# Refining a nanobody against ubiquinol-cytochrome C chaperone

The target is the ubiquinol-cytochrome C chaperone from Rhodospirillaceae, or possibly one domain of it.

Target sequence: MPLPFFQRRRRYEDAAHALYGLLVAKARDGAFYERLGVPDTLDGRYDMIIIHVALLLRRLSLVSPGAPTDRKSPGARLAQEVFDLMFKDMDRNLREMGVSDYKLGKEIKKMARAFYGRAMAYEAGLRDGSLETSLRETVYRTVEADPAQVAGLAAYMRREALSLSKISEDRLFAGGLAFGPVVSADPDPAVAPAFASPPKEA

Starting nanobody, numbered sequentially along its chain: EVQLVESGGGLVQAGGSLRLSCVASGITGNLDFMAWYRQPPGNERDWVATIMLGLTLYADSVKGRFTVSRDNAKNTLYLQMNSLEPEDTATYYCWDPERDIWGQGTLVTVSS

In silico complex, binder last:
């Protein structure tokens, strides 16, 4: 007993929830903060979510178009659901921090502008090799990050962009994806202290 | 100098349609990231729709009724608005996030 209309709408919603959950879980990987020096602040945590959403949206932009009569491709439909979840998550987090209803709309608009600016900068950086500069100006804007840490995050993003391009459309629409390890140069920080902690101020 | 100029607004009865245009002058590349916002009378600007990397994204209030598209040869962003409701009455703006510039807006009035 299929409900094609209802089941298709639920399919995109279910896939988006699964994909968003996976990317948020990865964005919370402590190695970003402890080993790559991403500021462990609200802004830094949002920057990691934005990075992973941007990588996913880039992948969804490559999804095959639907029927010629459809106004919106399957990739765009899934992207809309993921995008909506990101903003609902931002709204909820701001409310939990006590941001008043009077200020909430302004804060959401600021975060949306930051998202678009970052998504554009990361896309350009992935195309022309300038990703480290973009990351220094966004993620690391309030700290003096070790150049090796900036390069590490850039390498992570390049690797994951490639990895996402190889994930099948069927897997994406089933809500499946996986991100690799955050840092490949130092596989065990307890055993191989390639970088001092805290980084660089010494 | 980059400038954004919206046009196509006007008075329309509920259930009607309008097509807004946003012409971007002074841009030599593609319109990869552009957005539509609207400002209802006496209210703040609200996001309406975005085109990003070929993806089109919409606010809940306009899904299924509005379609954003672009013509890079003309440096023009479009907003096709169907099944218009009085709540869609607003000044509509296009926005270039790379340069953080806005157009001057085009007024859409939807009457019952």
């Amino acid at each position: 007993m299929p409900l094609p209309f209802f089941q298709r709408r639920r399919r995109y919603e279910d896939a988006a929830h699964a994909l968003y959950g996976l990317l948020v879980a990865k964005a919370r990987d402590g190695a970003f903060y402890e080993r790559l020096g991403v500021p462990d602040t609200l802004d830094g945590r949002y920057d990691m979510i934005i990075i992973h959403v941007a990588l996913l949206l880039r992948r969804l932009s490559l999804v095959s178009p639907g029927a010629p009569t459809d106004r919106k491709s399957p990739g765009a439909r899934l992207a809309q659901e993921v995008f909506d979840l990101m903003f609902k998550d931002m709204d909820r987090n701001l409310r939990e921090m006590g941001v008043s209803d009077y200020k909430l709309g302004k804060e959401i608009k600021k975060m949306a502008r930051a998202f678009y600016g970052r998504a554009m900068a990361y896309e350009a950086g992935l195309r022309d090799g300038s990703l480290e500069t973009s990351l220094r100006e966004t993620v690391y804007r309030t700290v003096e990050a070790d150049p090796a840490q900036v390069a590490g995050l850039a390498a992570y993003m390049r690797r994951e962009a490639l990895s996402l391009s190889k994930i099948s459309e069927d897997r994406l629409f089933a809500g499946g994806l996986a991100f690799g390890p955050v840092v490949s140069a130092d596989p065990d920080p307890a055993v191989a202290p390639a970088f001092a902690s805290p980084p660089k101020e010494a | 100098e980059v400038q954004l100029v919206e046009s196509g607004g006007g008075l329309v009865q509920a259930g009607g349609s309008l097509r807004l245009s946003c012409v971007a002058s002074g841009i030599t590349g593609n319109l990869d990231f552009m957005a539509w916002y609207r400002q209802p009378p006496g209210n703040e600007r609200d996001w309406v729709a975005t085109i990003m990397l070929g993806l089109t994204l919409y606010a809940d209030s306009v899904k299924g009724r509005f379609t954003v598209s672009r013509d890079n040869a003309k440096n023009t962003l479009y907003l096709q608005m169907n099944s218009l409701e009085p709540e869609d009455t607003a000044t509509y703006y296009c926005w270039d996030p790379e340069r953080d510039i806005w157009g001057q807006g085009t007024l859409v009035t939807v009457s019952s």

All structures and binding outcomes here are computed predictions, and none has been measured in an experiment.

## Variant 1: L53R, E98A and D100S

With L53R in CDR2 and E98A and D100S in CDR3, the nanobody ranks worse than the starting design. Originally, binder Leu53 rests against target Glu123, binder Glu98 lies on target Met120, and binder Asp100 grazes target Arg113. The model cannot place the variant reliably, so there are no new contacts to compare, and no single change can be blamed. The starting design stays.

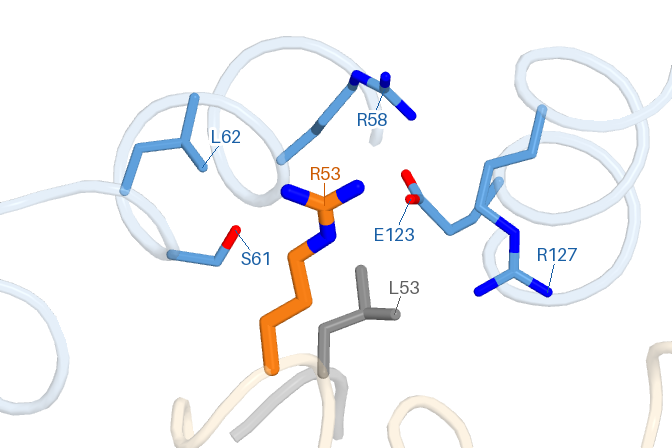
L53R is shown near target Arg58, Glu123 and Arg127, with the old side chain in gray, the new one in orange and target residues in blue. Dashes in these pictures mark polar contacts in a single prediction; the description keeps to bonds found in a majority of the models.

## Variant 2: T50M

T50M, in CDR2, raises predicted affinity sharply. Binder Thr50 both touches target Tyr116 and hydrogen-bonds to it, whereas methionine keeps only the packing. The tyrosine now hydrogen-bonds to the backbone of binder Met34 and also meets binder Phe33. Elsewhere, target Lys109 trades a salt bridge with binder Glu44 for contact with binder Asp46.

A flexible, nonpolar methionine plausibly seats the tyrosine ring better while the backbone satisfies its hydroxyl. Giving up a side-chain hydrogen bond can pay when another partner is available. This becomes the best design so far.

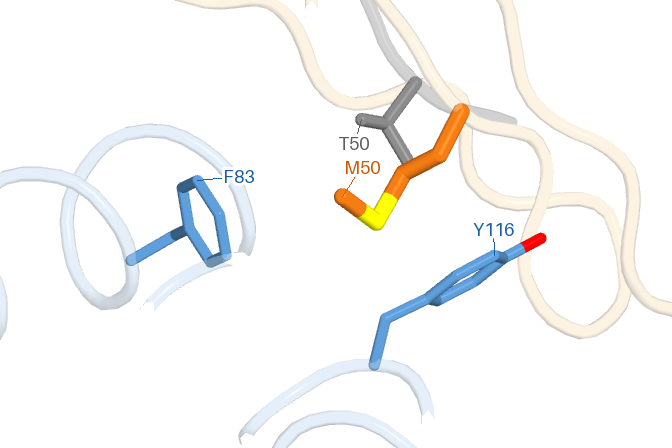
T50M is shown with target Phe83 and Tyr116.

## Variant 3: P97F

Adding P97F in CDR3 makes the design far less likely to bind, by the model. Binder Pro97 sits against target Tyr116 and Met120, while phenylalanine meets Met120 and Ala121 in a shifted pose. New contacts form, but binder Phe33 leaves target Tyr116 and Ala119, and binder Met34 loses its backbone hydrogen bond. The ring may be too bulky to fit without displacing the nanobody, and proline stays.

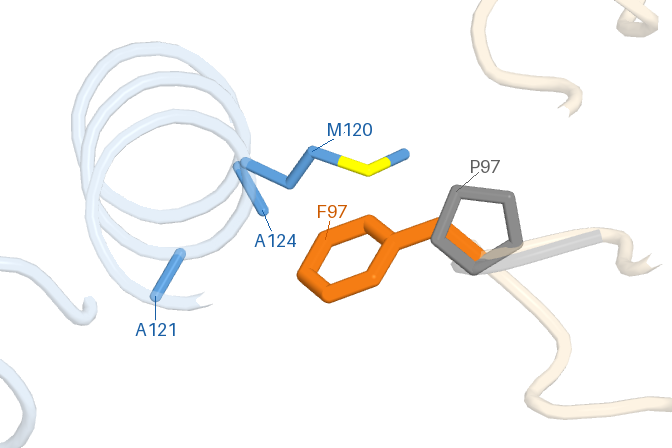
P97F is shown with target Met120, Ala121 and Ala124, with the old binder laid onto the new pose.

## Variant 4: E98G

E98G leaves predicted affinity about where it was. Binder Glu98 only brushes target Met120 in the best design so far, and glycine does likewise, which suggests that this side chain contributes little. Binder Ala35 gains contact with target Tyr116 to no clear benefit, and the change is dropped.

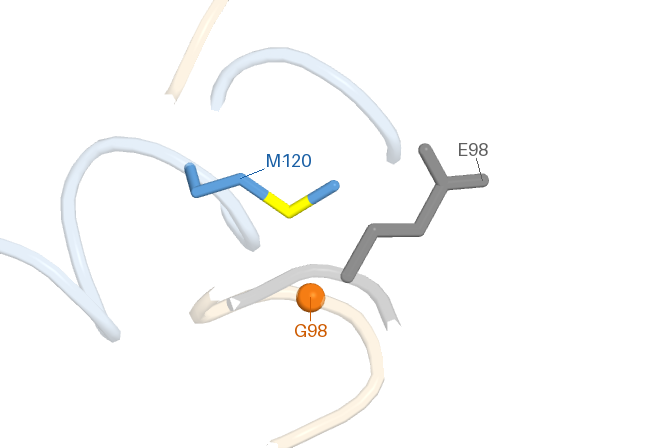
E98G is shown beside target Met120.

## Variant 5: Y58T

The variant carrying Y58T in CDR2 ranks about level with the best design so far. Binder residue 58 hydrogen-bonds to target Gln80 through its backbone in both cases, which probably explains why the ring is dispensable. The change is not kept.

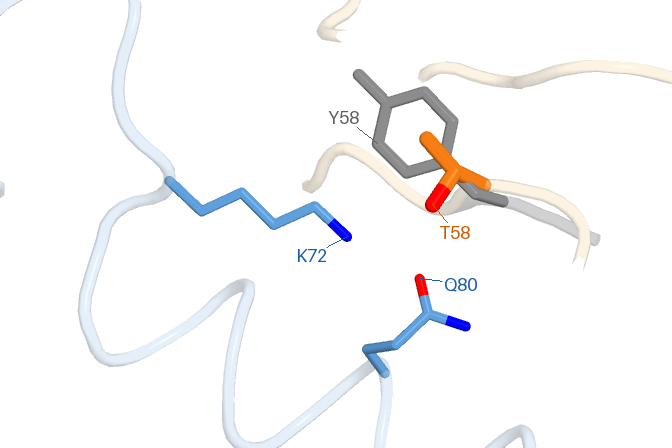
Y58T is shown with target Lys72 and Gln80.

## Variant 6: L55W

L55W, also in CDR2, is expected to hurt binding badly. Binder Leu55 nestles among target Leu57, Ser61, Ala76 and Ala79, all on helices, and with tryptophan no dependable pose emerges. That niche seems to fit a leucine but lack room for a rigid double ring. Leucine remains.

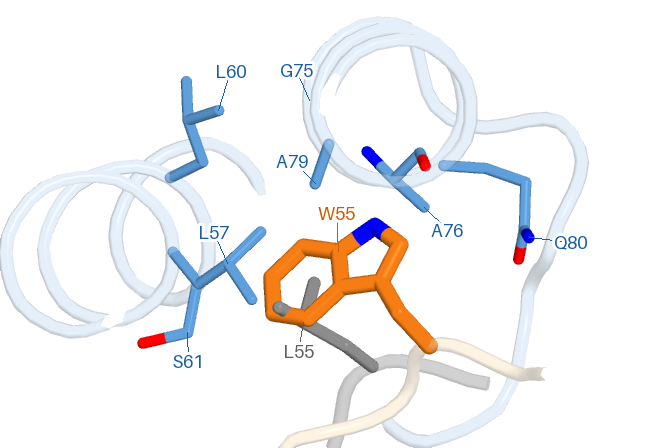
L55W is shown among target Leu57, Ser61, Ala76 and Ala79.

## Variant 7: L53F

Predicted affinity rises with L53F. Binder Leu53 contacts target Arg58 and Glu123; phenylalanine keeps both and extends to target Ala54, Leu57 and Ala119, although binder Leu55 loses touch with target Ala79. The ring appears to cover a nonpolar patch that leucine cannot reach. The charged neighbours need not object, since their side chains have hydrocarbon stems. L53F joins T50M in the best design so far.

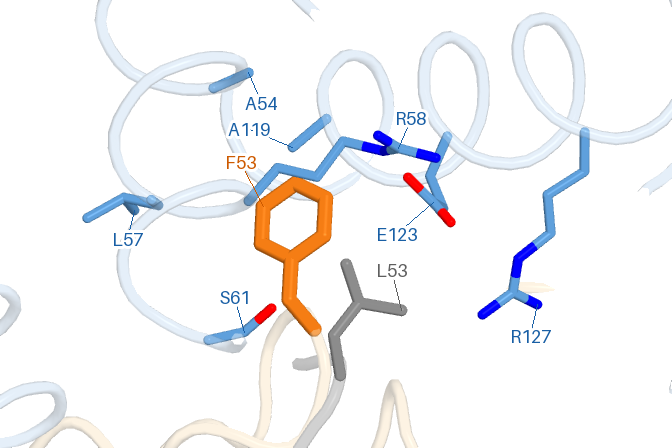
L53F is shown with target Ala54, Leu57, Arg58, Ala119 and Glu123.

## Variant 8: P97V

P97V makes no clear difference to the ranking. Valine retains proline's contact with target Tyr116 but not with Met120. Binder Phe33 and Met34 also lose their links to Tyr116, and binder Asp46 leaves target Lys109. The contacts do not explain why these losses cost so little, though valine's compact size may be why it is tolerated where phenylalanine is not. The best design so far is unchanged.

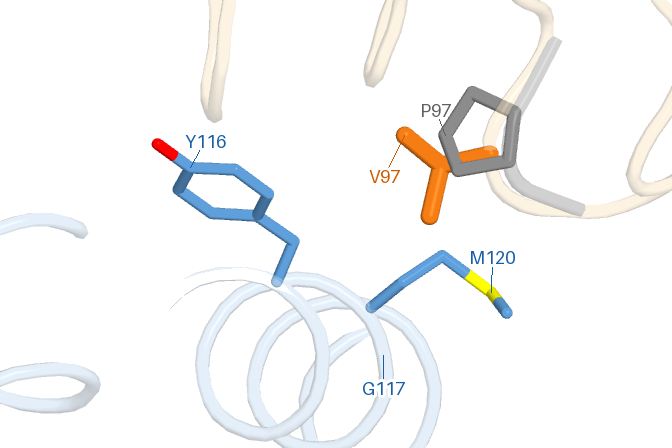
P97V is shown with target Tyr116, Gly117 and Met120.

## Variant 9: T56N

With T56N in CDR2, predicted affinity holds roughly steady. Binder Thr56 skims target Lys72 and Gln80, and asparagine skims only Gln80. One polar group replaces another at the fringe of the interface, where little seems to be at stake. Threonine stays.

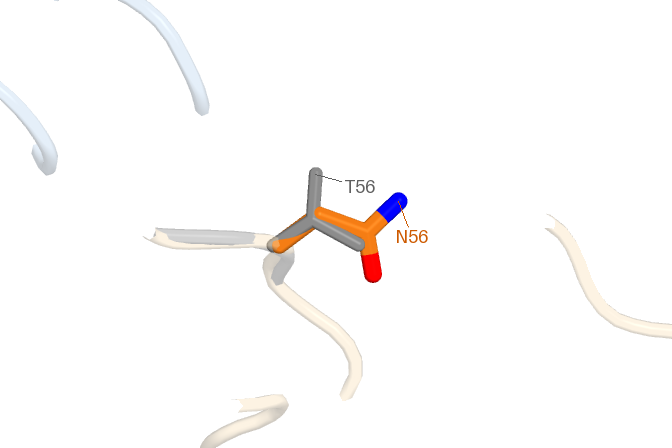
T56N is shown with no target residue near enough to draw.

## Variant 10: M50D, F53L and L55F

Together, M50D, F53L and L55F rank far worse, and the model finds no trustworthy pose. Beforehand, binder Met50 lies against target Ala112 and Tyr116, binder Phe53 covers the patch around target Ala54, and binder Leu55 meets target Leu60, Ser61 and Ala76.

Aspartate may bury a charge in nonpolar surroundings, F53L undoes an earlier gain, and a ring at position 55 may crowd its niche. Their shares of the damage cannot be separated, and all are discarded.

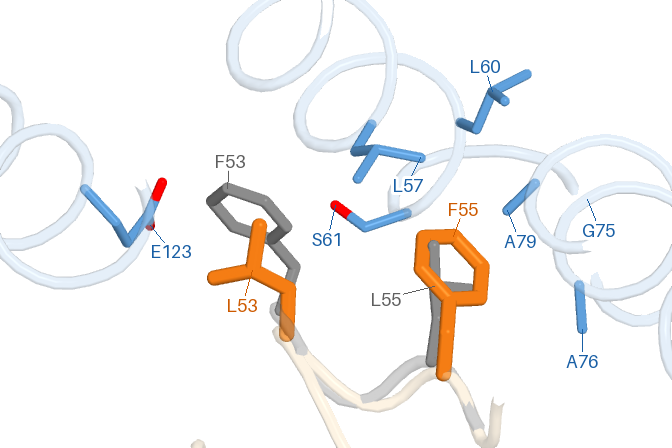
L55F and F53L are shown with target Leu57, Leu60, Ser61, Ala76 and Glu123.

## Variant 11: T56S

T56S is expected neither to help nor to hurt. Like asparagine, serine keeps threonine's faint contact with target Gln80 and loses the one with Lys72. This supports the idea that small polar residues are interchangeable here. The change is set aside.

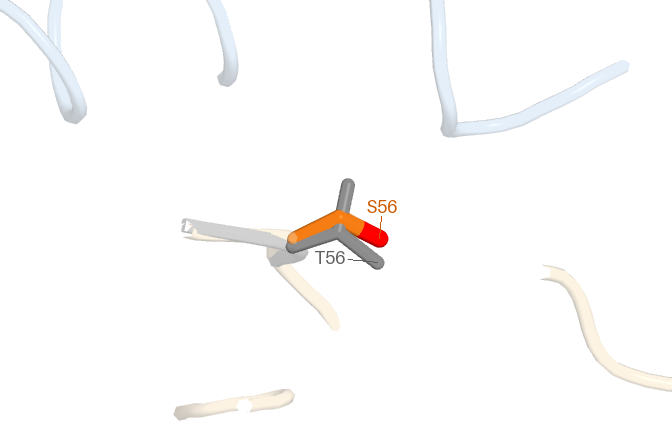
T56S is shown without target residues, as none lies close enough.

## Variant 12: D32G, F53L and W95Y

Combining D32G in CDR1, F53L and W95Y in CDR3 makes predicted affinity fall steeply. Binder residue 32 has no stable target contact in either form. At binder position 53, leucine keeps only target Arg58 and Glu123. Binder Trp95 presses on target Arg113 and Tyr116, whereas tyrosine just reaches Arg113. Binder Met52 also loses Tyr116, and gains elsewhere in CDR2 do not compensate.

Thinner packing around target Tyr116 and Ala54 is a likely cause, although glycine could also loosen CDR1. None of these changes is kept.

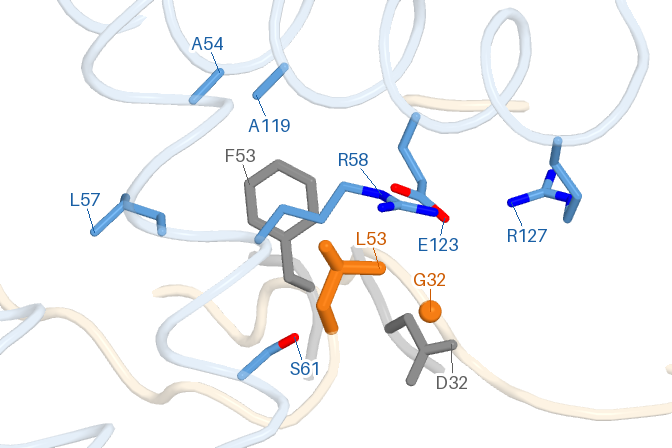
F53L and D32G are shown with target Ala54, Leu57, Arg58, Glu123 and Arg127.

## Variant 13: F33W, Y58W and P97V

F33W in CDR1, together with Y58W and P97V, makes the design more likely to bind, by the model. Binder Trp33 touches target Tyr116, Ala119, Met120 and Glu123, as phenylalanine does. Binder Trp58 keeps the backbone bond to target Gln80 but loses contact with Lys72, and binder Val97 matches proline's contacts with target Tyr116 and Met120. Binder Ala35 gains target Tyr116 and binder Met50 gains target Phe83, while binder Phe53 and Leu55 give up target Ala119 and Leu60, respectively.

The larger ring at position 33 may cover the same helix more fully. Since P97V alone is neutral and neither tryptophan is tested alone, the credit goes to the set. All three enter the best design so far.

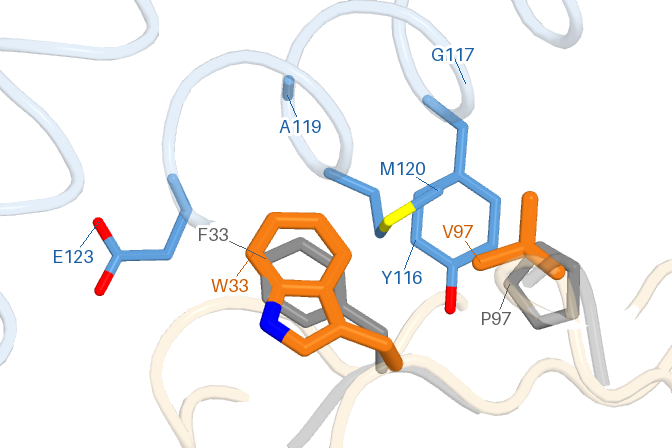
F33W and P97V are shown with target Tyr116, Ala119, Met120 and Glu123.

## Variant 14: L57I

The ranking hardly moves with L57I in the binder's CDR2. Both isomers lie against target Ala79, Gln80 and Phe83, so this surface appears to accept either branching pattern. Binder Phe53 regains target Ala119 without evident benefit, and leucine is retained.

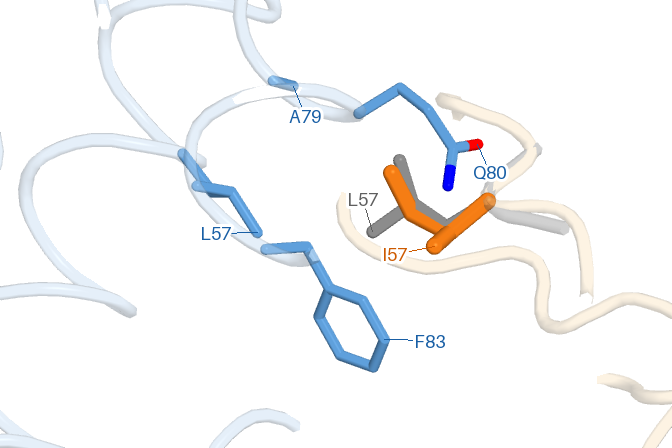
The binder's L57I is shown with target Leu57, Ala79, Gln80 and Phe83.

## Variant 15: E98M

After E98M, predicted affinity is essentially the same. Methionine rests on target Met120 just as glutamate does. With glycine also neutral, neither charge nor size seems to matter much at this position. Glutamate stays.

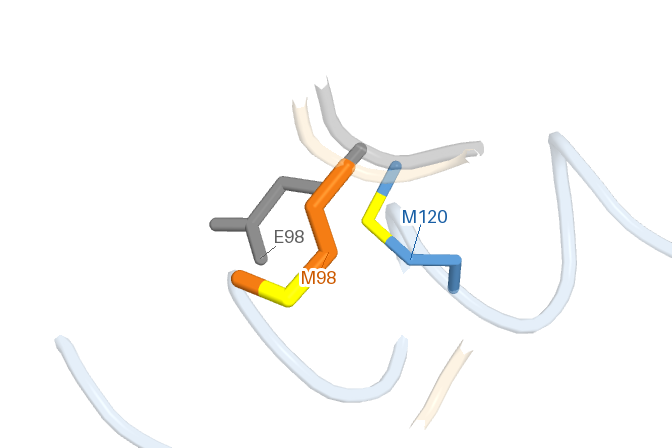
E98M is shown beside target Met120.

## The resulting design

Variant 13 is the best overall. It carries F33W, T50M, L53F, Y58W and P97V, ranks far better than the start, and has a confidently predicted interface.

Final sequence: EVQLVESGGGLVQAGGSLRLSCVASGITGNLDWMAWYRQPPGNERDWVAMIMFGLTLWADSVKGRFTVSRDNAKNTLYLQMNSLEPEDTATYYCWDVERDIWGQGTLVTVSS

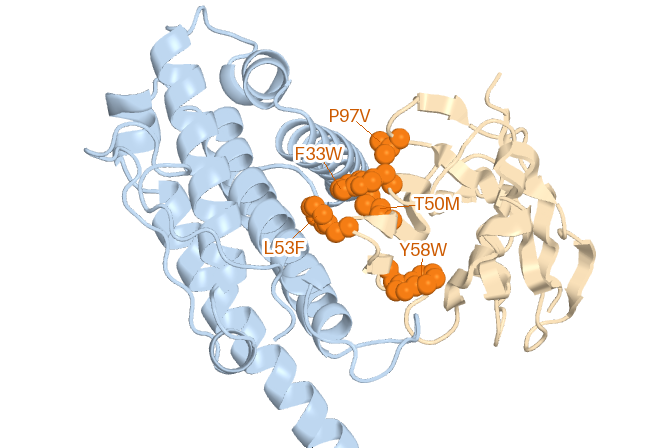
The final complex is shown with the target in pale blue, the binder in pale orange and side chains that differ from the start as orange spheres.

## What this target wants from a binder

The predictions favor nonpolar packing against the target's helices, centred on Tyr116. The binder surrounds that ring with methionines at 50 and 52, aromatics at 33 and 95, and a compact proline or valine at 97, while the backbones of its Met34 and Ile51 supply hydrogen bonds. Methionine at 50 gives the largest predicted gain traceable to a single change.

Further along the binder, the model prefers phenylalanine at 53 for the patch around target Ala54, leucine at 55, and leucine or isoleucine at 57. Framework residues take part too: binder Trp47 meets target Phe83, and binder Glu44 and Lys63 form salt bridges with target Lys109 and Asp84. Binder positions 56, 58 and 98 tolerate the single changes tried.

The predictions argue against bulky rings at binder positions 55 and 97. Charges at 50 or 53 and a smaller ring at 95 also look risky, although that evidence comes only from combined changes.